# A minibinder for peptide methionine sulfoxide reductase

The target is peptide methionine sulfoxide reductase from Campylobacterota, possibly a single domain of the protein.

Target sequence: MNDTEFYTKLLALPNGANDVRYLDKWYLLRKETLLDGKLLKVYAQELGGNDIISGNYYPTMKNGMLKPCEMSDKKVIDFVLHAKAI

Starting binder sequence: GAYIFAQSLRRRLRSGEITPEQALSELIDFVDENPDDPFVEGLMRLIVRLGAGEYKNIEGLFRVVMRDMLEQNPEEAIREIEAAQ

The predicted pose of the binder on its target:
């Protein structure tokens, strides 16, 4: 995982509930920053569909550790790298 | 070591001295500071489950994880217990 690019993009996504554009679909993104930044939670639900993005990122552990919820690392990484908040 | 640290967290959670969020914060710090501890994978299980918000039976979660630590490497757990005395 490209730690610097991923983390930079993750930080750039707005905290809280926001609509984002990803792969020509709209998602409701809920991004939370917890434990003074030691845990970043990402949850996104496709509007009008069934796709889910879910994962926890621990930036200090082992130079950045991503723990997806029942999905691949790639799925969460691709969302974070390419989702656009407007 | 990680076994004694987990035992301390379990006790402090049971007594109410710390909250689940405080325990999660301490777990993250411990793993960051001790990435090569023999029991780090057990602590990672606690982090993942607590990070997912699984708070219904924290005592049971700790019991299972610590039982697995002891079963997988009893000599390390004994070393930690003896060193803490």
């Amino acid at each position: 995982m490209n730690d610097t690019e991923f983390y930079t993009k993750l930080l750039a996504l707005p905290n809280g509930a926001n609509d984002v554009r990803y792969l020509d679909k709209w998602y409701l993104l809920r991004k939370e920053t917890l434990l003074d930044g030691k845990l970043l939670k990402v949850y996104a639900q496709e509007l009008g569909g069934n796709d889910i993005i879910s994962g926890n990122y621990y930036p200090t552990m082992k130079n950045g550790m991503l723990k997806p919820c029942e999905m691949s690392d790639k799925k969460v990484i691709d969302f974070v790298l390419h989702a656009k908040a407007i | 070591g990680a076994y004694i640290f987990a035992q301390s967290l379990r006790r402090r959670l049971r007594s109410g001295e710390i909250t689940p969020e405080q325990a999660l914060s301490e777990l993250i710090d411990f793993v960051d500071e001790n990435p090569d501890d023999p029991f780090v994978e057990g602590l990672m299980r606690l982090i993942v489950r607590l990070g997912a918000g699984e708070y219904k039976n924290i005592e049971g979660l700790f019991r299972v994880v610590m039982r697995d630590m002891l079963e997988q490497n009893p000599e390390e757990a004994i070393r930690e217990i003896e060193a803490a005395q």

All structures and effects described here are model predictions, and none has been checked by experiment.

## Trial 1: L24G, I47N and G51M

Combining L24G in binder helix 2 with I47N and G51M in helix 3 gives a large predicted loss. The starting design remains the template, the best design so far, on which each trial is built and against which it is judged.

In the template, L24 rests against target L35, I47 lies on target Y58 and M61, and the backbone of G51 hydrogen-bonds to target K41 and N56. The variant cannot be placed reliably on the target, so its contacts are unknown. Glycine removes a hydrophobic side chain and asparagine makes another polar, while methionine adds bulk where the backbone comes close to the target. Any of these could contribute.

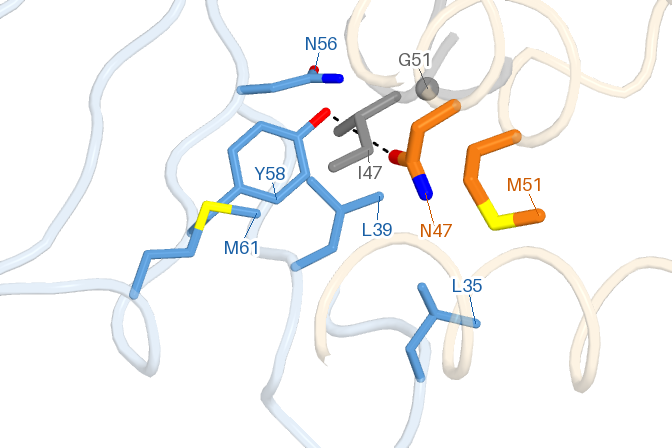
Binder edits G51M and I47N near target L35, L39, N56, Y58 and M61, with old side chains in gray, new ones in orange and target residues in blue. The close-ups each come from a single predicted structure, whose polar contacts are dashed; the description keeps to bonds found in a majority of the models.

## Trial 2: E21P, L24E and D29N

With E21P, L24E and D29N, all in helix 2, the binder is far inferior by the score, and the template stands.

Binder E21 only grazes target L35, whereas L24 packs against it and D29 forms a salt bridge with target K38. Again no dependable binding geometry emerges. Glutamate is a poor partner for leucine, asparagine lacks the charge needed for a salt bridge, and proline may disturb the helix, but their effects cannot be separated.

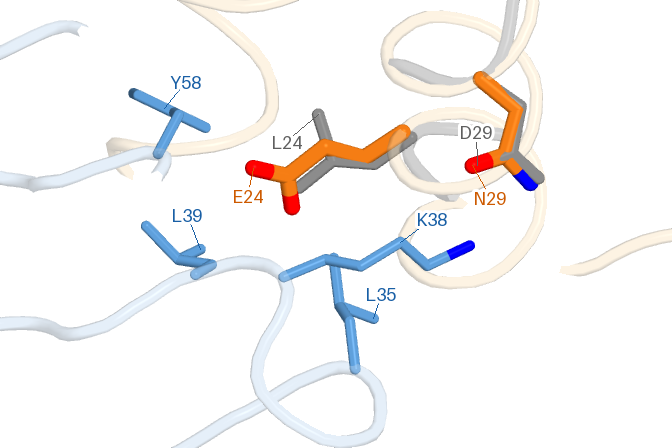
Binder edits L24E and D29N, superimposed on the template's pose, with target L35, K38, L39 and Y58.

## Trial 3: R10L, E21D and R45N

The edits R10L in helix 1, E21D in helix 2 and R45N in helix 3 are together predicted to be beneficial. All three enter the template.

The shorter D21 settles against target L35, which E21 hardly reached. Binder positions 10 and 45 make no lasting contact with the target before or after. The closer fit at L35 is a plausible source of the gain, although the other edits may act through the binder's own fold.

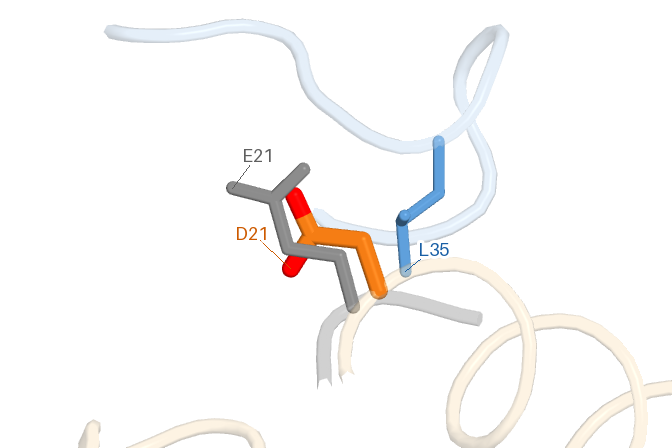
Binder edit E21D beside target L35.

## Trial 4: D21S, S25A and V48E

A large predicted loss follows from D21S and S25A in helix 2 together with V48E in helix 3. None is kept.

The template sets D21 against target L35, hydrogen-bonds S25 to target K38 and packs V48 on target K67. The variant's position on the target is too uncertain to assign contacts. Alanine necessarily gives up the hydroxyl of S25. Glutamate might seem a natural partner for K67, but much of a lysine side chain is hydrocarbon, and a charge may be a poor replacement for valine against it.

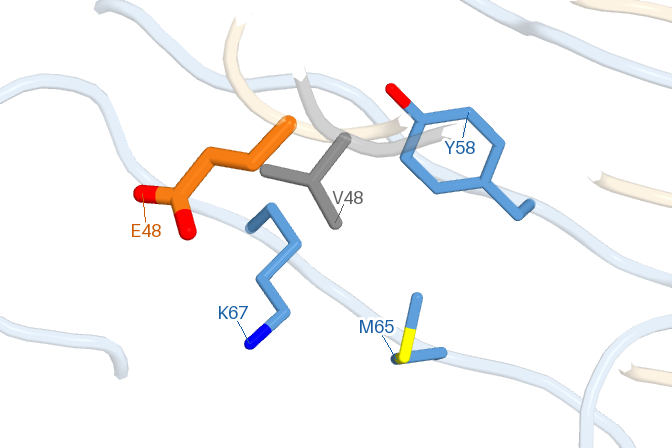
Binder edit V48E with target Y58, M65 and K67.

## Trial 5: D29E, I47T and A52D

The set of D29E in helix 2 and I47T and A52D in helix 3 is predicted to be deleterious, leaving the template unchanged.

Locally, the edits look reasonable. Binder E29 keeps the salt bridge to target K38 and also packs against it, T47 still meets target Y58 and M61, and D52 hydrogen-bonds to target N56, which A52 only brushed. Elsewhere, however, binder S25 loses its hydrogen bond to K38 and binder M44 leaves target M65. These losses, perhaps with the smaller nonpolar surface of threonine, appear to outweigh the additions.

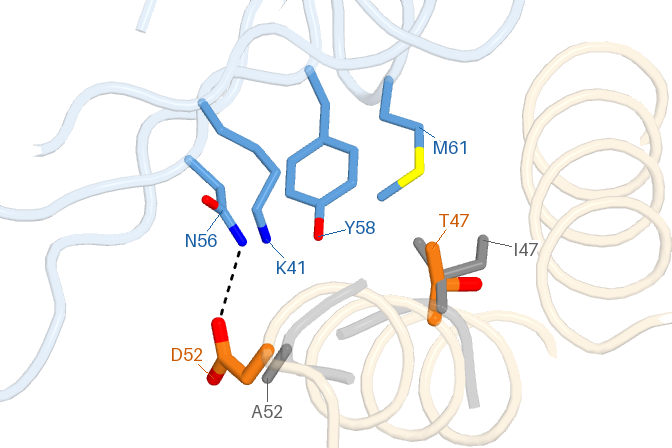
Binder edits I47T and A52D with target K41, N56, Y58 and M61.

## Trial 6: D32L, I47F and G51Y

Introducing D32L in helix 2 with I47F and G51Y in helix 3 makes the design far inferior by the score. The edits are discarded.

In the template, D32 both packs on target T60 and hydrogen-bonds to it, a bond that a leucine side chain cannot make. The rings at binder positions 47 and 51 need more room than the isoleucine on target Y58 and M61 or the glycine beside target K41 and N56. Crowding is possible, but the model finds no trustworthy arrangement in which to examine it.

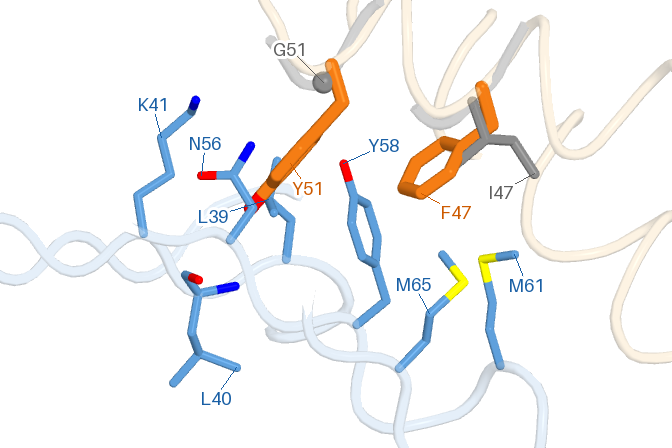
Binder edits G51Y and I47F, superimposed on the template's pose, with target L39, L40, K41, N56, Y58, M61 and M65.

## Trial 7: V48F, L70A and Q72R

Pairing V48F in helix 3 with L70A and Q72R in helix 4 brings a predicted gain, and this variant becomes the template.

Where V48 reached only target K67, F48 spreads across Y58, M61, M65 and K67. Binder M44 gives up its packing on M61. An aromatic ring suits this patch, which offers a tyrosine ring, flexible methionines and the hydrocarbon stem of a lysine. Binder positions 70 and 72 have no steady partner on the target in either design, so F48 is the likeliest contributor, though it is not isolated here.

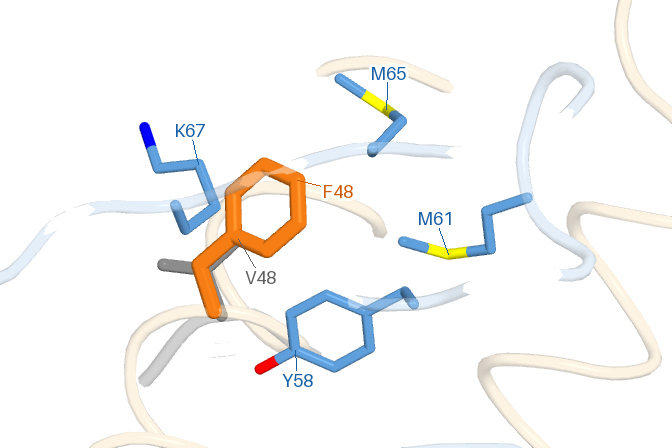
Binder edit V48F with target Y58, M61, M65 and K67.

## Trial 8: L24I, V40R and I47L

The combination of L24I in helix 2 with V40R and I47L in helix 3 is predicted to be strongly deleterious and is not carried forward.

Binder I24 still meets target L35, L47 still meets target Y58 and M61, and position 40 stays out of steady contact. The differences lie among their neighbors. Binder F48 loses target M61 as M44 regains it, and D32 stops packing on target T60 while gaining a hydrogen bond to the backbone of target K62. The interface may have shifted, or arginine may disturb the fold, but the contacts do not clearly explain so large a loss.

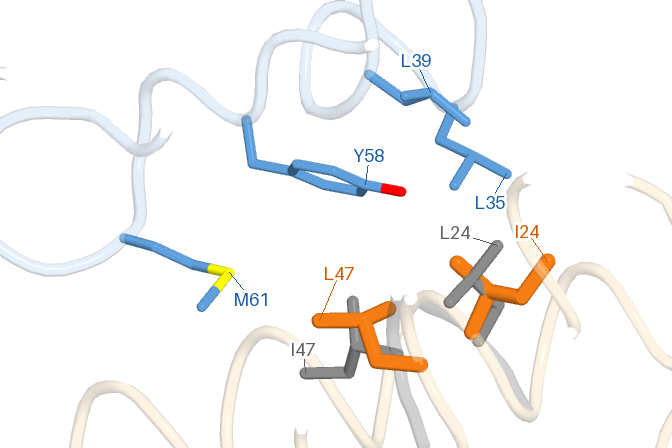
Binder edits I47L and L24I with target L35, L39, Y58 and M61.

## Trial 9: D32E

On its own, D32E in helix 2 is predicted to be neutral. The template keeps aspartate.

Binder D32 packs on target T60 and hydrogen-bonds to both T60 and the backbone of target M61. The longer E32 retains only the packing. Since the outcome hardly changes, these hydrogen bonds seem dispensable, at least while an acidic side chain still rests on T60.

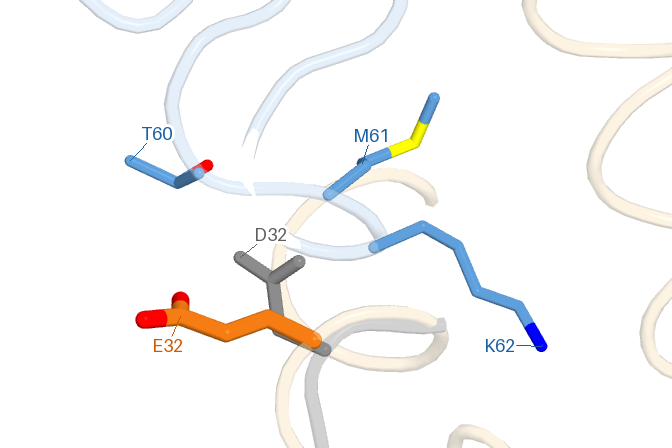
Binder edit D32E with target T60, M61 and K62.

## Trial 10: E82R

The single edit E82R, in helix 5, yields a design that is superior by the score. It joins the template.

Neither glutamate nor arginine at this position has a persistent contact with the target. The gain belongs to this edit, but the interface does not account for it. Reversing the charge might alter the binder's internal electrostatics or the stability of the helix.

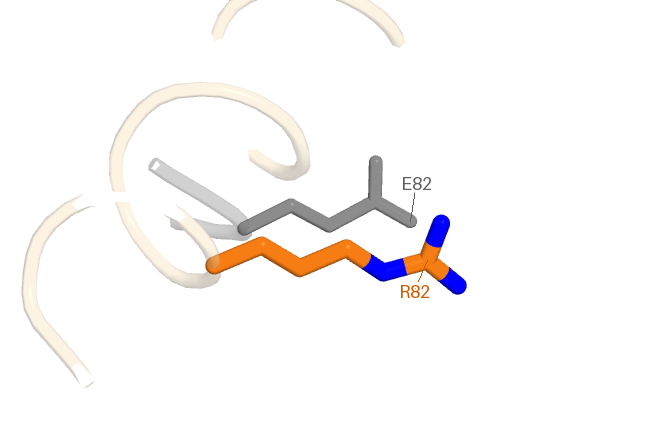
Binder edit E82R, with no target residue close enough to be drawn.

## Trial 11: G42Q, M44Q and I47S

Three edits in helix 3, G42Q, M44Q and I47S, produce a large predicted loss, so the template is retained.

Binder M44 packs on target K62 and M65, whereas Q44 only skims M61, K62 and M65. Likewise, S47 makes little of the contact that I47 had with target Y58 and M61. Position 42 does not engage the target. Binder D32 also loses its hydrogen bonds to target T60 and M61, and the backbone of P35, in a binder loop, loses its bond to K62. Polar side chains probably fit this largely nonpolar patch poorly, loosening the adjacent contacts as well.

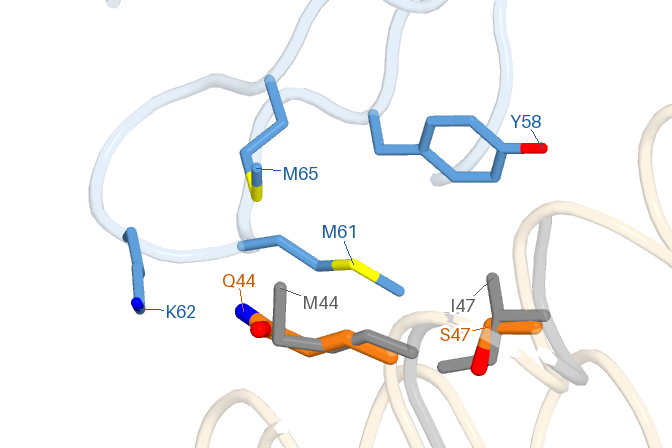
Binder edits M44Q and I47S with target Y58, M61, K62 and M65.

## Trial 12: L43I, M69Q and E76R

With L43I in helix 3, M69Q in helix 4 and E76R in helix 5, the design is inferior by the score. The template does not change.

None of these positions contacts the target steadily, before or after, so any explanation is indirect. The branched isoleucine or the polar glutamine could unsettle packing between the binder's helices. E76R is the same kind of charge reversal as E82R, but its own effect is hidden among the other edits.

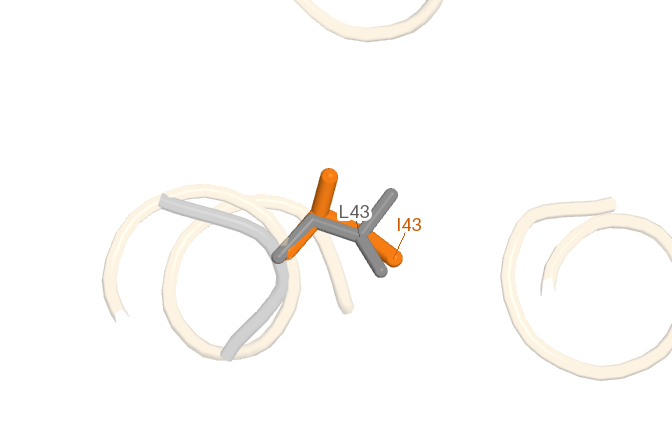
Binder edit L43I, with no target residue close enough to be drawn.

## Trial 13: F48E

F48E, alone in helix 3, is predicted to be strongly deleterious, and phenylalanine stays.

In place of the ring's packing on target Y58, M61, M65 and K67, glutamate makes only glancing contact with Y58 and K67 and forms no salt bridge. The hydrogen bonds from binder D32 and P35 to the target loop spanning T60 to K62 also disappear. This suggests that the patch favors nonpolar surface over charge pairing, and that filling it helps hold the rest of the interface in place.

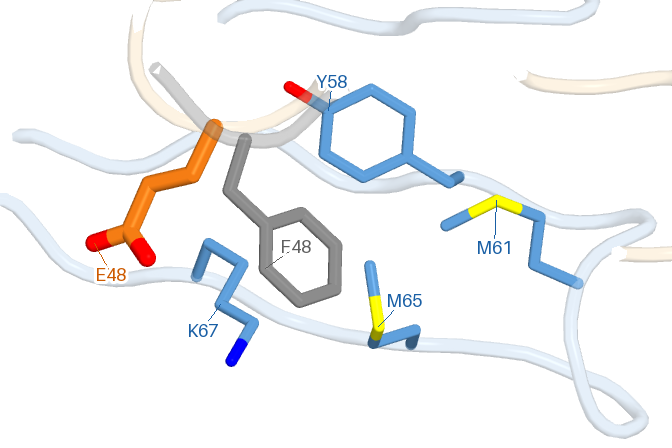
Binder edit F48E with target Y58, M61, M65 and K67.

## Trial 14: F48I

Making F48I at the same helix 3 position gives a predicted loss, milder than that of F48E. It is not adopted.

Binder I48 packs only on target K67, as valine once did, leaving Y58, M61 and M65. Binder M44 returns to target M61, but V31 loses it, and the hydrogen bonds from D32 to the M61 backbone and from P35 to target K62 are gone. Hydrophobicity alone thus seems insufficient without the reach and broad face of the ring.

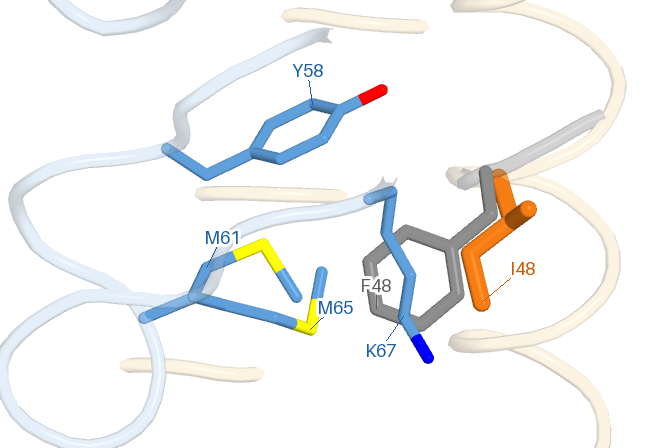
Binder edit F48I with target Y58, M61, M65 and K67.

## Trial 15: M44I, I47L and G51E

The helix 3 edits M44I, I47L and G51E are jointly predicted to be neutral, and the template stays as it is.

Binder E51 replaces glycine's backbone bonds with a salt bridge to target K41 and a hydrogen bond to target N56, and binder E41 gains a salt bridge to target K62. L47 keeps target Y58 and M61. On the other side of the balance, I44 holds target M65 but not K62, binder P35 loses its bond to K62, and F48 loses M61. Gains and losses may roughly cancel. Position 51 can evidently accept a side chain that complements its polar neighbors, and I47L need not cause a loss like that in trial 8.

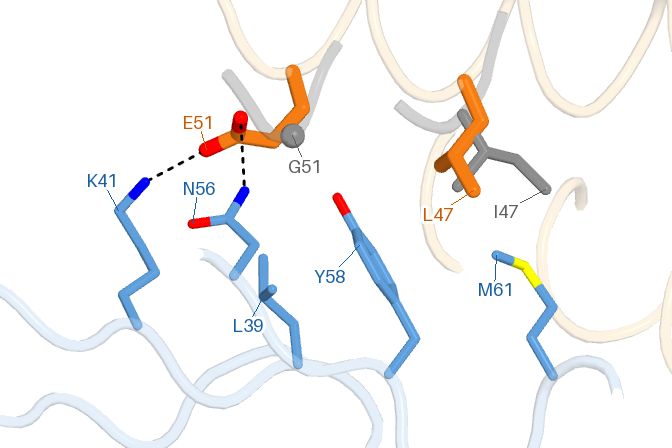
Binder edits G51E and I47L with target L39, K41, N56, Y58 and M61.

## Trial 16: I4A, L27A and M69L

Together, I4A in helix 1, L27A in helix 2 and M69L in helix 4 lead to a predicted loss and are set aside.

No stable target contact involves these positions in either design. Trimming isoleucine and leucine to alanine could leave gaps between the helices that support the binding face. Binder M69 is also replaced in trial 12, another loss, but neither trial singles it out.

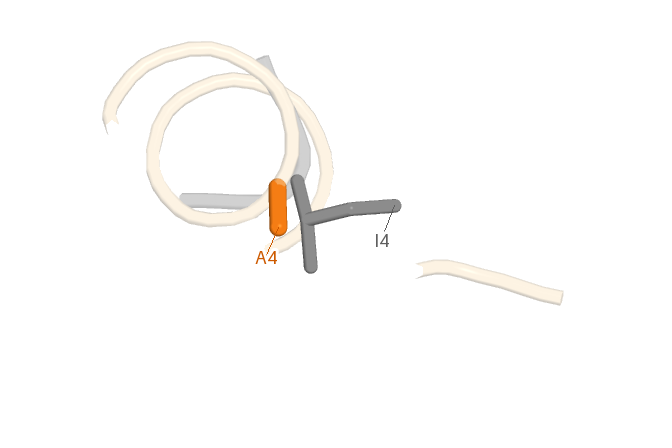
Binder edit I4A, with no target residue close enough to be drawn.

## Trial 17: F48N

The helix 3 edit F48N is far inferior by the score, so the template keeps F48.

Asparagine still packs on target K67 but abandons Y58, M61 and M65. Although binder M44 regains M61, D32 and P35 lose their hydrogen bonds to the target loop, as with F48E. A neutral polar residue and a charged one both fare poorly, which points to missing nonpolar bulk as the shared cause.

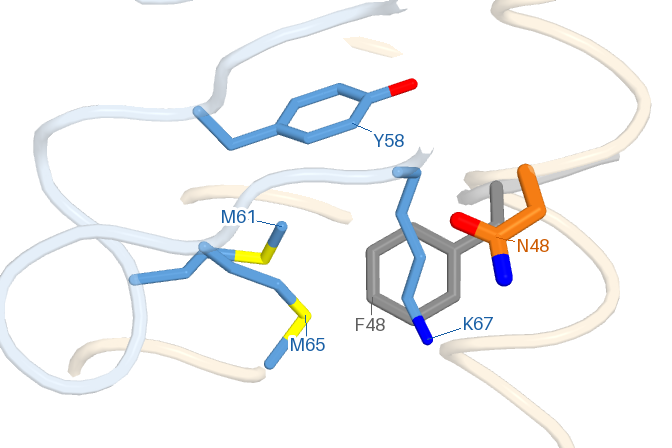
Binder edit F48N with target Y58, M61, M65 and K67.

## The resulting design

The best design overall is the template from trial 10, carrying R10L, E21D, R45N, V48F, L70A, Q72R and E82R. It is far superior to the starting design by the score, and its interface is modelled with confidence.

Final binder sequence: GAYIFAQSLLRRLRSGEITPDQALSELIDFVDENPDDPFVEGLMNLIFRLGAGEYKNIEGLFRVVMRDMAERNPEEAIREIRAAQ

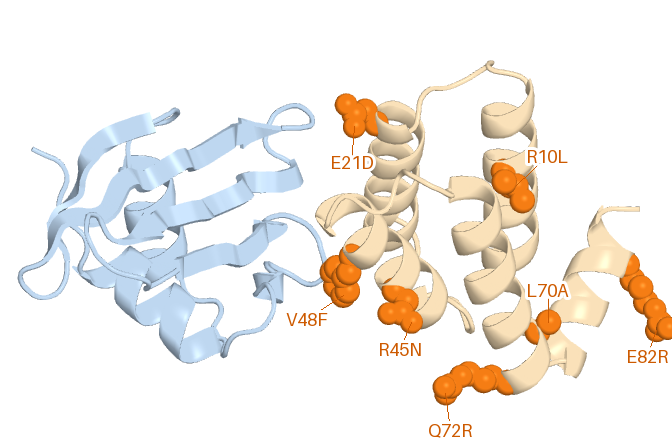
The whole final complex, with the target in pale blue, the binder in pale orange and side chains that differ from the start as orange spheres.

## What the target asks of a binder

The predictions favor a nonpolar center, presented by binder helices 2 and 3, over target Y58, M61, M65 and the stem of K67. The clearest preference is for phenylalanine at binder position 48, where isoleucine is inferior and glutamate and asparagine are far inferior. Binder I28, V31, M44 and I47 complete this surface. Aliphatic replacements at 44 and 47 can be tolerated, whereas every variant with a polar residue at either position loses ground, always alongside other edits.

Around this center, the favored design sets D21 and L24 against target L35 and offers target K38 a hydroxyl from S25 and a carboxylate from D29. Either aspartate or glutamate at binder position 32 suits target T60, and the backbone of binder P35 bonds to target K62. Position 51 meets target K41 and N56 through a glycine backbone or, in one neutral combination, a glutamate side chain.

The predictions argue against polar or smaller residues at position 48 and against trading central packing for peripheral hydrogen bonds. With less certainty, they also disfavor replacing L24, placing methionine or tyrosine at 51, and trimming the hydrophobic I4 and L27. Positions away from the target can shift the outcome in either direction, so the fold behind the binding face deserves attention too.